Fitting a nanobody to Bacillus thioredoxin

The site on this thioredoxin posed a problem of shallow, mostly nonpolar chemistry. Its loops offered a tryptophan ring, prolines and exposed backbone beside the redox-active cysteines, so a binder had to cover greasy surface while pairing with polar main-chain groups. All structures and binding effects described here were computed, not measured.

Target: MPVYRVTDMNFNESVFRGTTPVLVEFTAGWCKPCKELASIIEKISDDKKEEAEFYIADVDECYAIAAKYRITALPTVIVFKDGQQISKHEGLATREKLLELLGV

Starting nanobody: QVQLQESGGGLVQPGGSLRLSCAASGSIEPIDIMGWYRQDPGKGRELVALISRGMSTEYAGSVKGRFTISRDNAKNTVYLEMSSLKPEDTAVYYCNAVIAVGGIIGYMFWGQGTQVTVSS

In silico complex, binder last:
């Protein structure tokens, strides 16, 4: 159920570990809609913990990763599966949209 | 497309002062948050100070009491007054601007950075 924070140092090992989809929310401390989206993601992680993994990446702790994925707006959600980015969404999103992005 | 132009960096002795400026252009929308970040080589960017359009401020603990952020909303310009500078303040300082739209998304814009070096 926990939504763990990742950094530039552990992003690849966390996000590319398994075969289930991995959702990463890119955030920052100033970003109010990021906090709202994080709450929605936390509720999804409670329900879907065996079907997907969930992480938060603060762009100030994941600067290299944020640059690699060209994060220019927050919140941004990227879904990864089997080592590949499969979807990306910028801005606040509903639970239903996040489930669609995850494919679950 | 918002463009940010920084100025005011340079070399200064410990205990000295500098004033950074950053002017934003190209924005149709009001800029909700302006701020300063800094980066040592090989490290991530660290927040230094933020200021909202309503003049609410936030400072990193390491600079509180020594640095003052301010902004001129008519000029879309943010300033950082730095005093009692220490060698550990040496970094590239980046201007940041955020345009928030509808409480849904915040777009981030970055300057190219200005070097501040504090050394005897």
């Amino acid at each position: 159920m926990p939504v763990y924070r990742v950094t530039d140092m552990n992003f690849n090992e966390s996000v590319f570990r398994g075969t289930t989809p991995v959702l990463v929310e890119f955030t920052a401390g100033w970003c109010k809609p990021c906090k709202e989206l994080a709450s929605i993601i936390e509720k999804i992680s409670d329900d879907k913990k065996e079907e997907a993994e969930f992480y938060i990446a603060d762009v100030d702790e994941c600067y290299a990763i944020a640059a690699k994925y060209r994060i220019t707006a927050l919140p941004t959600v990227i879904v990864f599966k089997d080592g590949q980015q499969i979807s990306k969404h910028e801005g606040l999103a509903t639970r239903e949209k996040l489930l669609e992005l995850l494919g679950v | 497309q918002v463009q940010l132009q920084e100025s005011g960096g340079g070399l200064v002795q410990p205990g000295g002062s500098l004033r950074l400026s950053c002017a934003a252009s190209g924005s149709i929308e009001p800029i909700d948050i302006m701020g300063w970040y800094r980066q040592d080589p090989g490290k991530g960017r660290e927040l230094v100070a933020l200021i909202s359009r309503g003049m609410s401020t936030e400072y990193a603990g390491s600079v509180k009491g020594r640095f003052t952020i301010s902004r001129d909303n008519a000029k879309n310009t943010v300033y950082l007054e730095m005093s009692s500078l220490k060698p550990e303040d040496t970094a590239v300082y980046y201007c940041n601007a955020v345009i928030a739209v509808g409480g849904i998304i915040g777009y981030m814009f970055w300057g190219q950075g200005t070097q501040v070096t504090v050394s005897s």

Numbering ran sequentially along each chain, not by an antibody scheme. The binder's CDR3 loop lay along the target, making backbone hydrogen bonds from positions 104, 106 and 108. Each mutant was built on the reference, the best design so far.

Ile105→Gly + Gly106→Met changed CDR3, where Ile105 lay against target Ala73, Glu90 and Gly91, and Gly106 hydrogen-bonded to the target's Leu74 backbone. In the presence of both mutations, predicted binding appeared essentially unaffected. Gly105 only grazed the target, while Met106 kept the bond and reached target Trp30, Cys31 and Pro33. A loss and a gain may have cancelled.

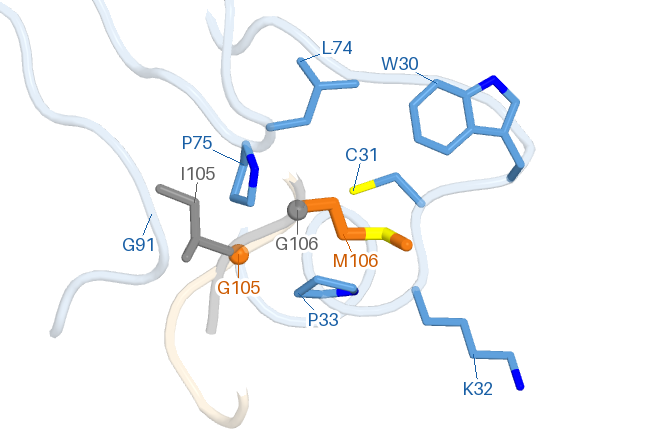
Ile105→Gly + Gly106→Met near target Trp30, Pro33 and Leu74, with old side chains gray, new ones orange and target residues blue. These views use one predicted model apiece and draw its polar contacts as dashes; a bond that most other predictions lack is treated as absent in the text.

Ile105→Val + Met108→Asn shortened the isoleucine and replaced a methionine that touched target Trp30, Ile71, Thr72 and Leu74. The model indicated greatly impaired binding. No reliable pose emerged; a short amide probably suited that largely nonpolar patch poorly, though the valine may have contributed.

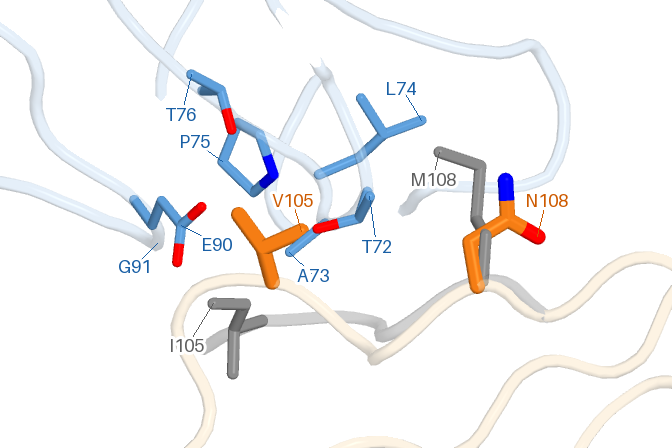
Ile105→Val + Met108→Asn, overlaid on the reference pose, near target Thr72, Ala73 and Leu74.

Ile105→Glu + Gly106→Asn put polar groups at the contacts with target Ala73 and Leu74. The pair seemed, by prediction, to hurt binding badly. The binder found no dependable placement, perhaps because Glu105 would face the like charge of target Glu90.

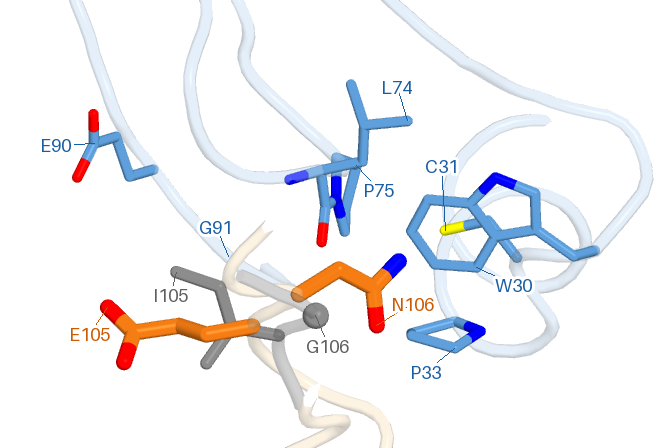
Ile105→Glu + Gly106→Asn, overlaid on the reference pose, near target Pro33, Leu74 and Glu90.

Gly103→Lys + Ile105→Met altered a glycine that skimmed target Pro33 and Leu92, and the isoleucine on target Ala73. With these, the binder's predicted hold loosened. Lys103 remained peripheral, and Met105 kept target Glu90 and Gly91 but lost Ala73, suggesting a poorer fit for the unbranched chain.

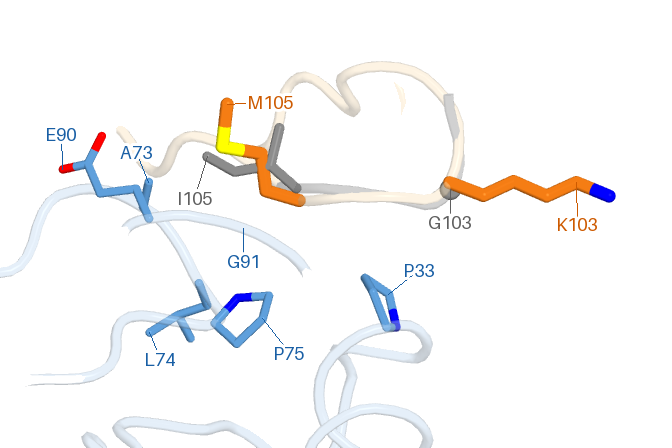
Gly103→Lys + Ile105→Met near target Pro33, Ala73 and Glu90.

Ile28→Thr + Glu29→Phe changed CDR1 residues with no lasting target contact. This variant was predicted to bind about as well as the reference. Neither new side chain engaged the target, which probably explained the indifference.

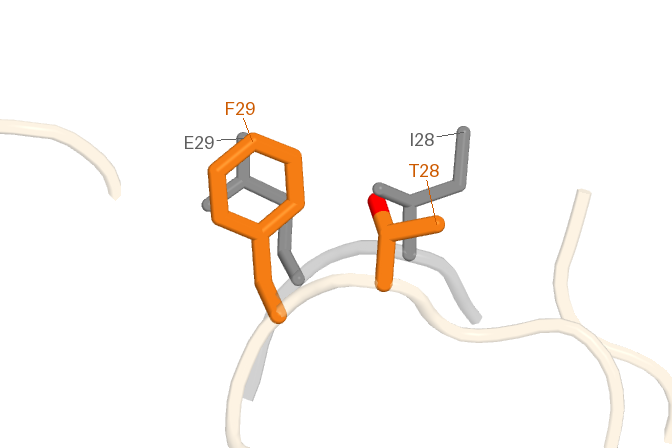
Ile28→Thr + Glu29→Phe, with no target residue near enough to draw.

Val98→Ile + Ile105→Gln altered CDR3 contacts with target Trp30 and Ala73, respectively. In their presence, computed binding appeared sharply diminished. The pose was uncertain; crowding at the tryptophan or an amide on nonpolar surface could have been responsible.

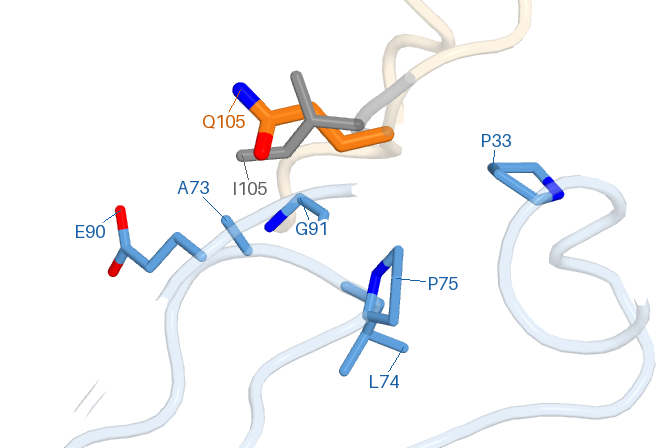
Ile105→Gln near target Ala73, Glu90 and Gly91.

Ile33→Phe + Ile104→Tyr placed rings where CDR1 touched target Trp30 and where CDR3 both touched and hydrogen-bonded to target Leu92. The model returned severely impaired binding. No trustworthy complex formed, possibly because the added bulk could not be accommodated.

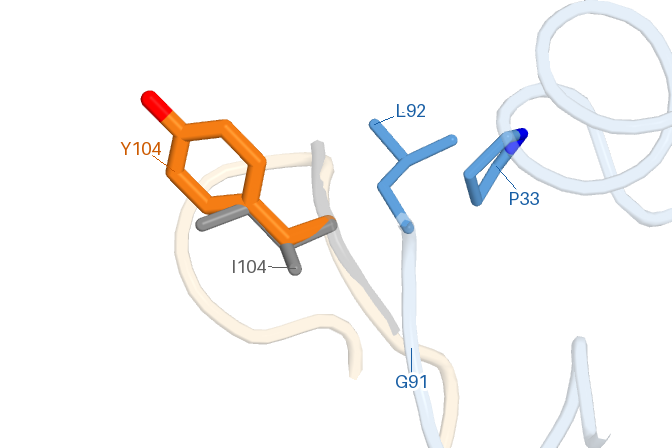
Ile104→Tyr near target Pro33, Gly91 and Leu92.

Ile104→Tyr + Met108→Leu paired the same change at target Leu92 with replacement of the methionine spanning target Trp30 and Ile71. This seemed to hurt predicted binding. Tyr104 preserved the Leu92 contacts, and Leu108 kept its backbone bond to target Thr72 but lost Ile71, perhaps for lack of reach.

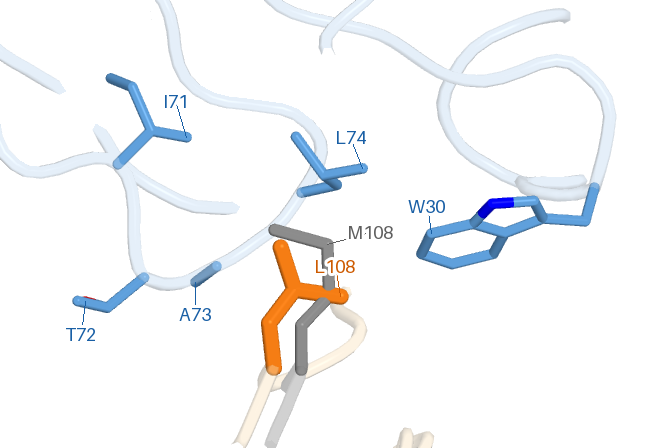
Met108→Leu near target Trp30, Ile71 and Thr72.

Gly103→Thr + Tyr107→Trp enlarged the glycine at the site's edge and the ring resting on target Ala73. With them, the modelled hold loosened drastically. No pose was convincing, so contacts offered no explanation, though losing glycine may have strained the loop.

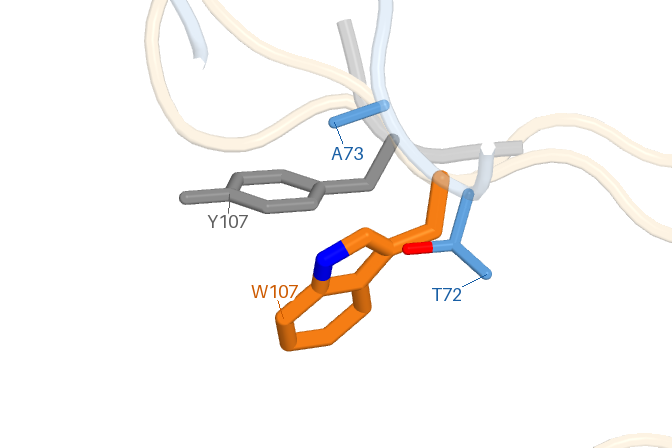
Tyr107→Trp near target Thr72 and Ala73.

Ile33→Trp + Tyr107→Phe altered residues touching target Trp30 and Ala73, respectively. The variant was a weaker predicted binder than the reference. Both contacts survived, but the binder's Leu50 lost target Trp30, suggesting that the bulky Trp33 had disturbed the packing there.

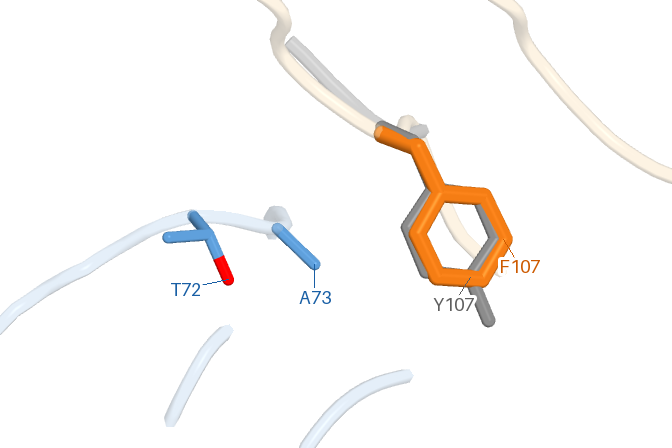
Tyr107→Phe near target Thr72 and Ala73.

Gly106→Arg + Met108→Leu changed the residues bonded to the backbone of target Leu74 and Thr72. In their presence, predicted binding appeared greatly diminished. The binder had no reliable pose. Since Leu108 had allowed one earlier, a charge beside target Trp30 was the likelier culprit.

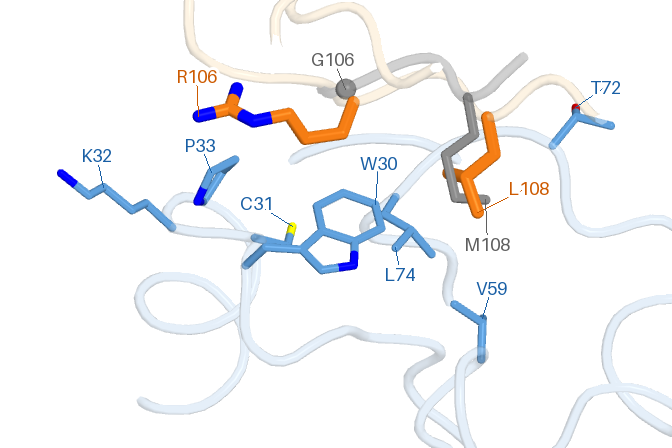
Gly106→Arg + Met108→Leu near target Trp30, Pro33 and Leu74.

Ile104→Leu + Ile105→Leu swapped isomers against target Leu92 and the neighboring Ala73, Glu90 and Gly91. The model gave heavily impaired binding. No credible placement emerged. Hydrophobicity had hardly changed, so shape probably mattered, perhaps through the preference of β-branched residues for extended backbone.

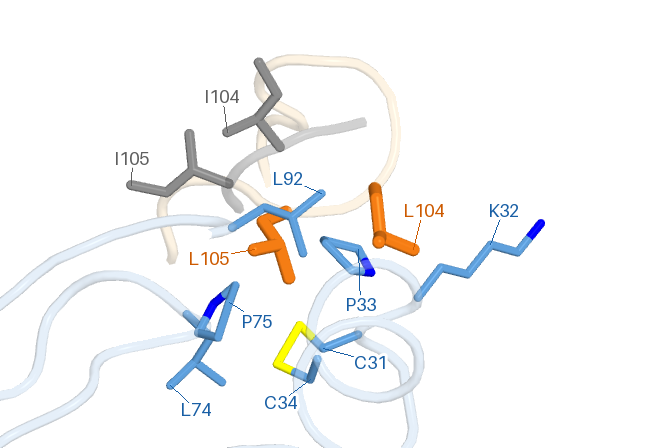
Ile104→Leu + Ile105→Leu, overlaid on the reference pose, near target Pro33, Leu74 and Leu92.

Ile104→Thr + Gly106→Leu changed the residues hydrogen-bonded to target Leu92 and Leu74. The pair seemed to help predicted binding greatly, and this mutant became the reference. Both bonds persisted, Thr104 still touched Leu92, and Leu106 added packing against target Trp30, Cys31 and Pro33. Covering that nonpolar patch while retaining Ile105 was the likely gain, although the threonine's share was not isolated.

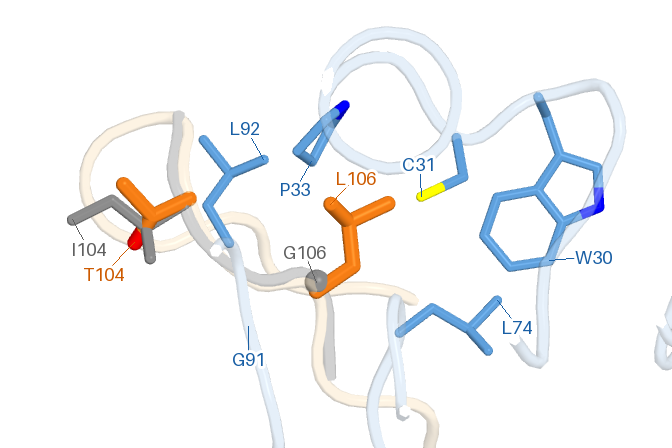
Ile104→Thr + Gly106→Leu near target Trp30, Cys31, Pro33 and Leu92.

Ile33→Phe + Ile105→Leu revisited the isoleucines on target Trp30 and Ala73. With these mutations, the computed hold loosened markedly. Leu105 kept the same partners, but Phe33 only brushed Trp30, and the binder's Met108 lost a contact with Ala73 present in the new reference. The packing had probably shifted.

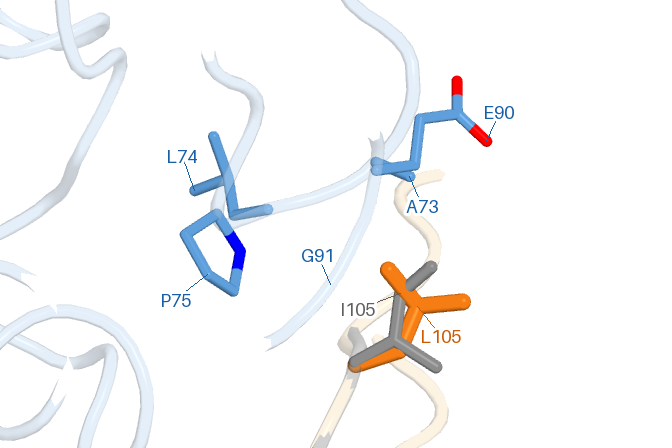
Ile105→Leu near target Ala73, Glu90 and Gly91.

Ile105→Tyr + Leu106→Phe put adjacent rings at the contacts with target Ala73 and the Trp30 patch. This variant was a far weaker predicted binder than the reference. Its pose was unresolved, possibly because the rings were too bulky for a closely paired loop.

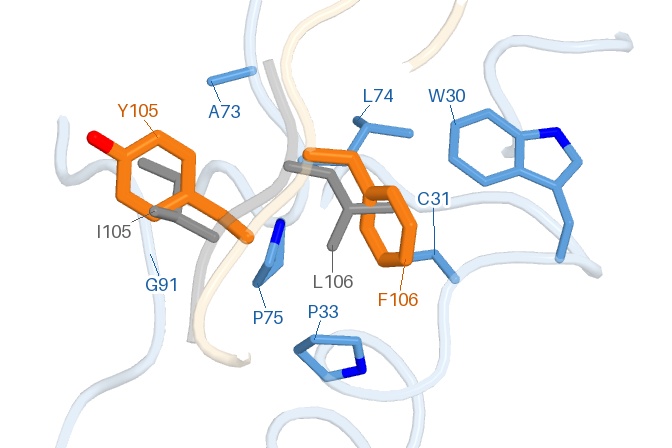
Ile105→Tyr + Leu106→Phe near target Trp30, Pro33 and Ala73.

Tyr107→Trp + Met108→Ile replaced the ring on target Ala73 and the methionine beside it. In their presence, modelled binding appeared diminished. Trp107 additionally reached target Glu90, but Ile108 lost target Ile71 and Ala73. As with leucine, a shorter, branched chain seemed to fill methionine's place incompletely.

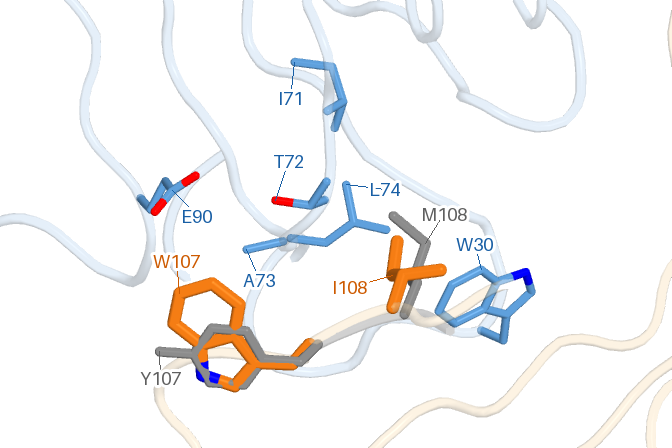
Tyr107→Trp + Met108→Ile near target Ile71, Ala73 and Glu90.

Ile105→Tyr + Leu106→Tyr again changed the residues facing target Ala73 and Trp30. The model reported strongly impaired binding. Tyr106 retained leucine's partners, but Tyr105 lost target Glu90 and the binder's Met108 lost Ala73. The rings probably reached the surface without fitting it well.

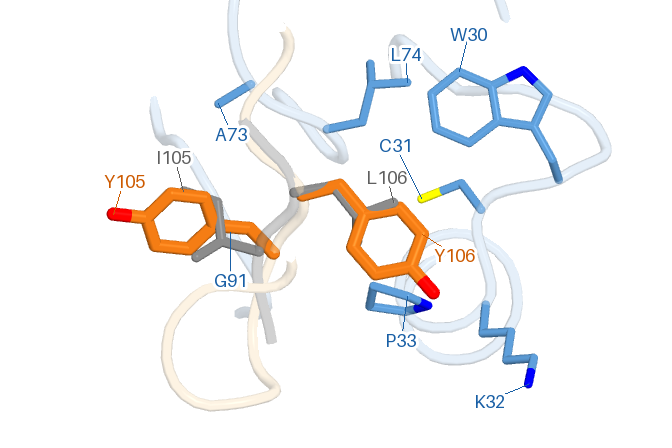
Ile105→Tyr + Leu106→Tyr near target Trp30, Pro33 and Ala73.

Arg53→Tyr + Leu106→Met altered a CDR2 residue with no persistent target contact and the leucine on target Trp30, Cys31 and Pro33. This seemed to help predicted binding, and both mutations entered the reference. Tyr53 stayed clear of the target, and Met106 kept leucine's contacts. Methionine's flexibility may have improved the fit, but the contacts did not show which mutation mattered.

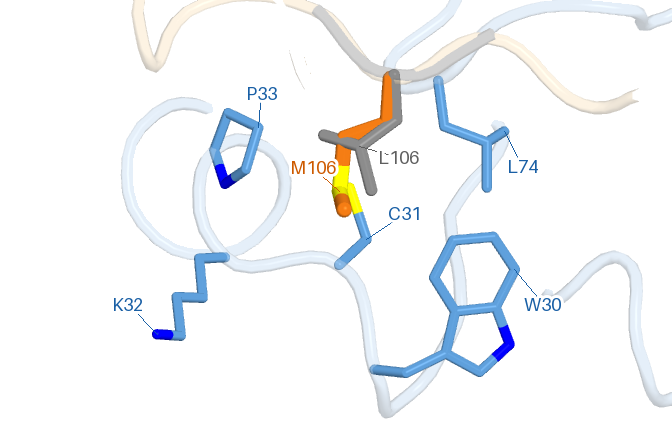
Leu106→Met near target Trp30, Cys31 and Pro33.

Val101→Arg + Met106→Leu changed a CDR3 residue outside the interface and restored leucine on the target's Trp30 patch. With them, the predicted hold loosened. Arg101 made no steady contact, and Leu106 had the same partners as methionine. This again fitted a preference for Met106, though an indirect effect of the arginine remained possible.

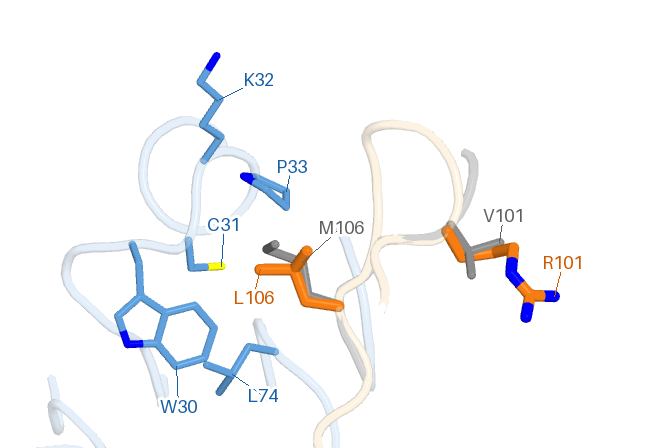
Met106→Leu near target Trp30, Cys31 and Pro33.

The best design carried Arg53→Tyr + Ile104→Thr + Gly106→Met. It had a confidently modelled interface and was predicted to bind far better than the starting nanobody.

Final sequence: QVQLQESGGGLVQPGGSLRLSCAASGSIEPIDIMGWYRQDPGKGRELVALISYGMSTEYAGSVKGRFTISRDNAKNTVYLEMSSLKPEDTAVYYCNAVIAVGGTIMYMFWGQGTQVTVSS

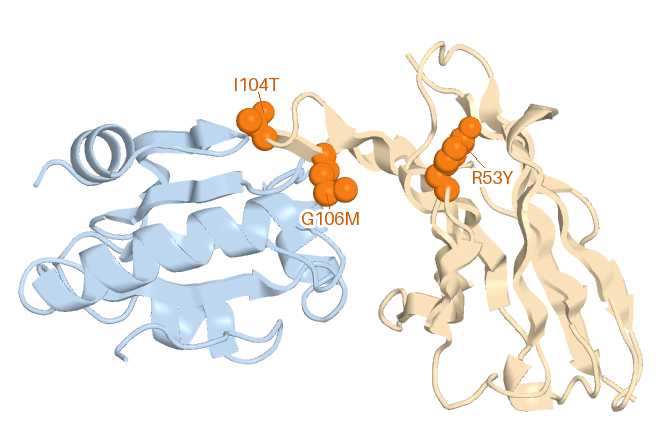
The final complex, with the target pale blue, the binder pale orange and side chains differing from the start as orange spheres.

The predictions favored a CDR3 whose positions 104, 106 and 108 paired with the backbone of target Leu92, Leu74 and Thr72. Position 106 did best with methionine or leucine covering target Trp30, Cys31 and Pro33. Position 105 favored isoleucine, position 108 a long, flexible methionine reaching target Ile71, and position 104 accepted β-branched threonine or isoleucine. The binder's Tyr107 rested on target Ala73, its Ile33, Leu50 and Val98 surrounded target Trp30, and its framework Tyr37 and Arg45 hydrogen-bonded to target Asp60 and Tyr63 in the final model.

The predictions disfavored polar or charged side chains at binder positions 105, 106 and 108, aromatic rings at 33 and 104 through 106, and shorter, branched substitutes for Met108. Because every mutation came paired with another, these preferences remained inferences from the overall pattern.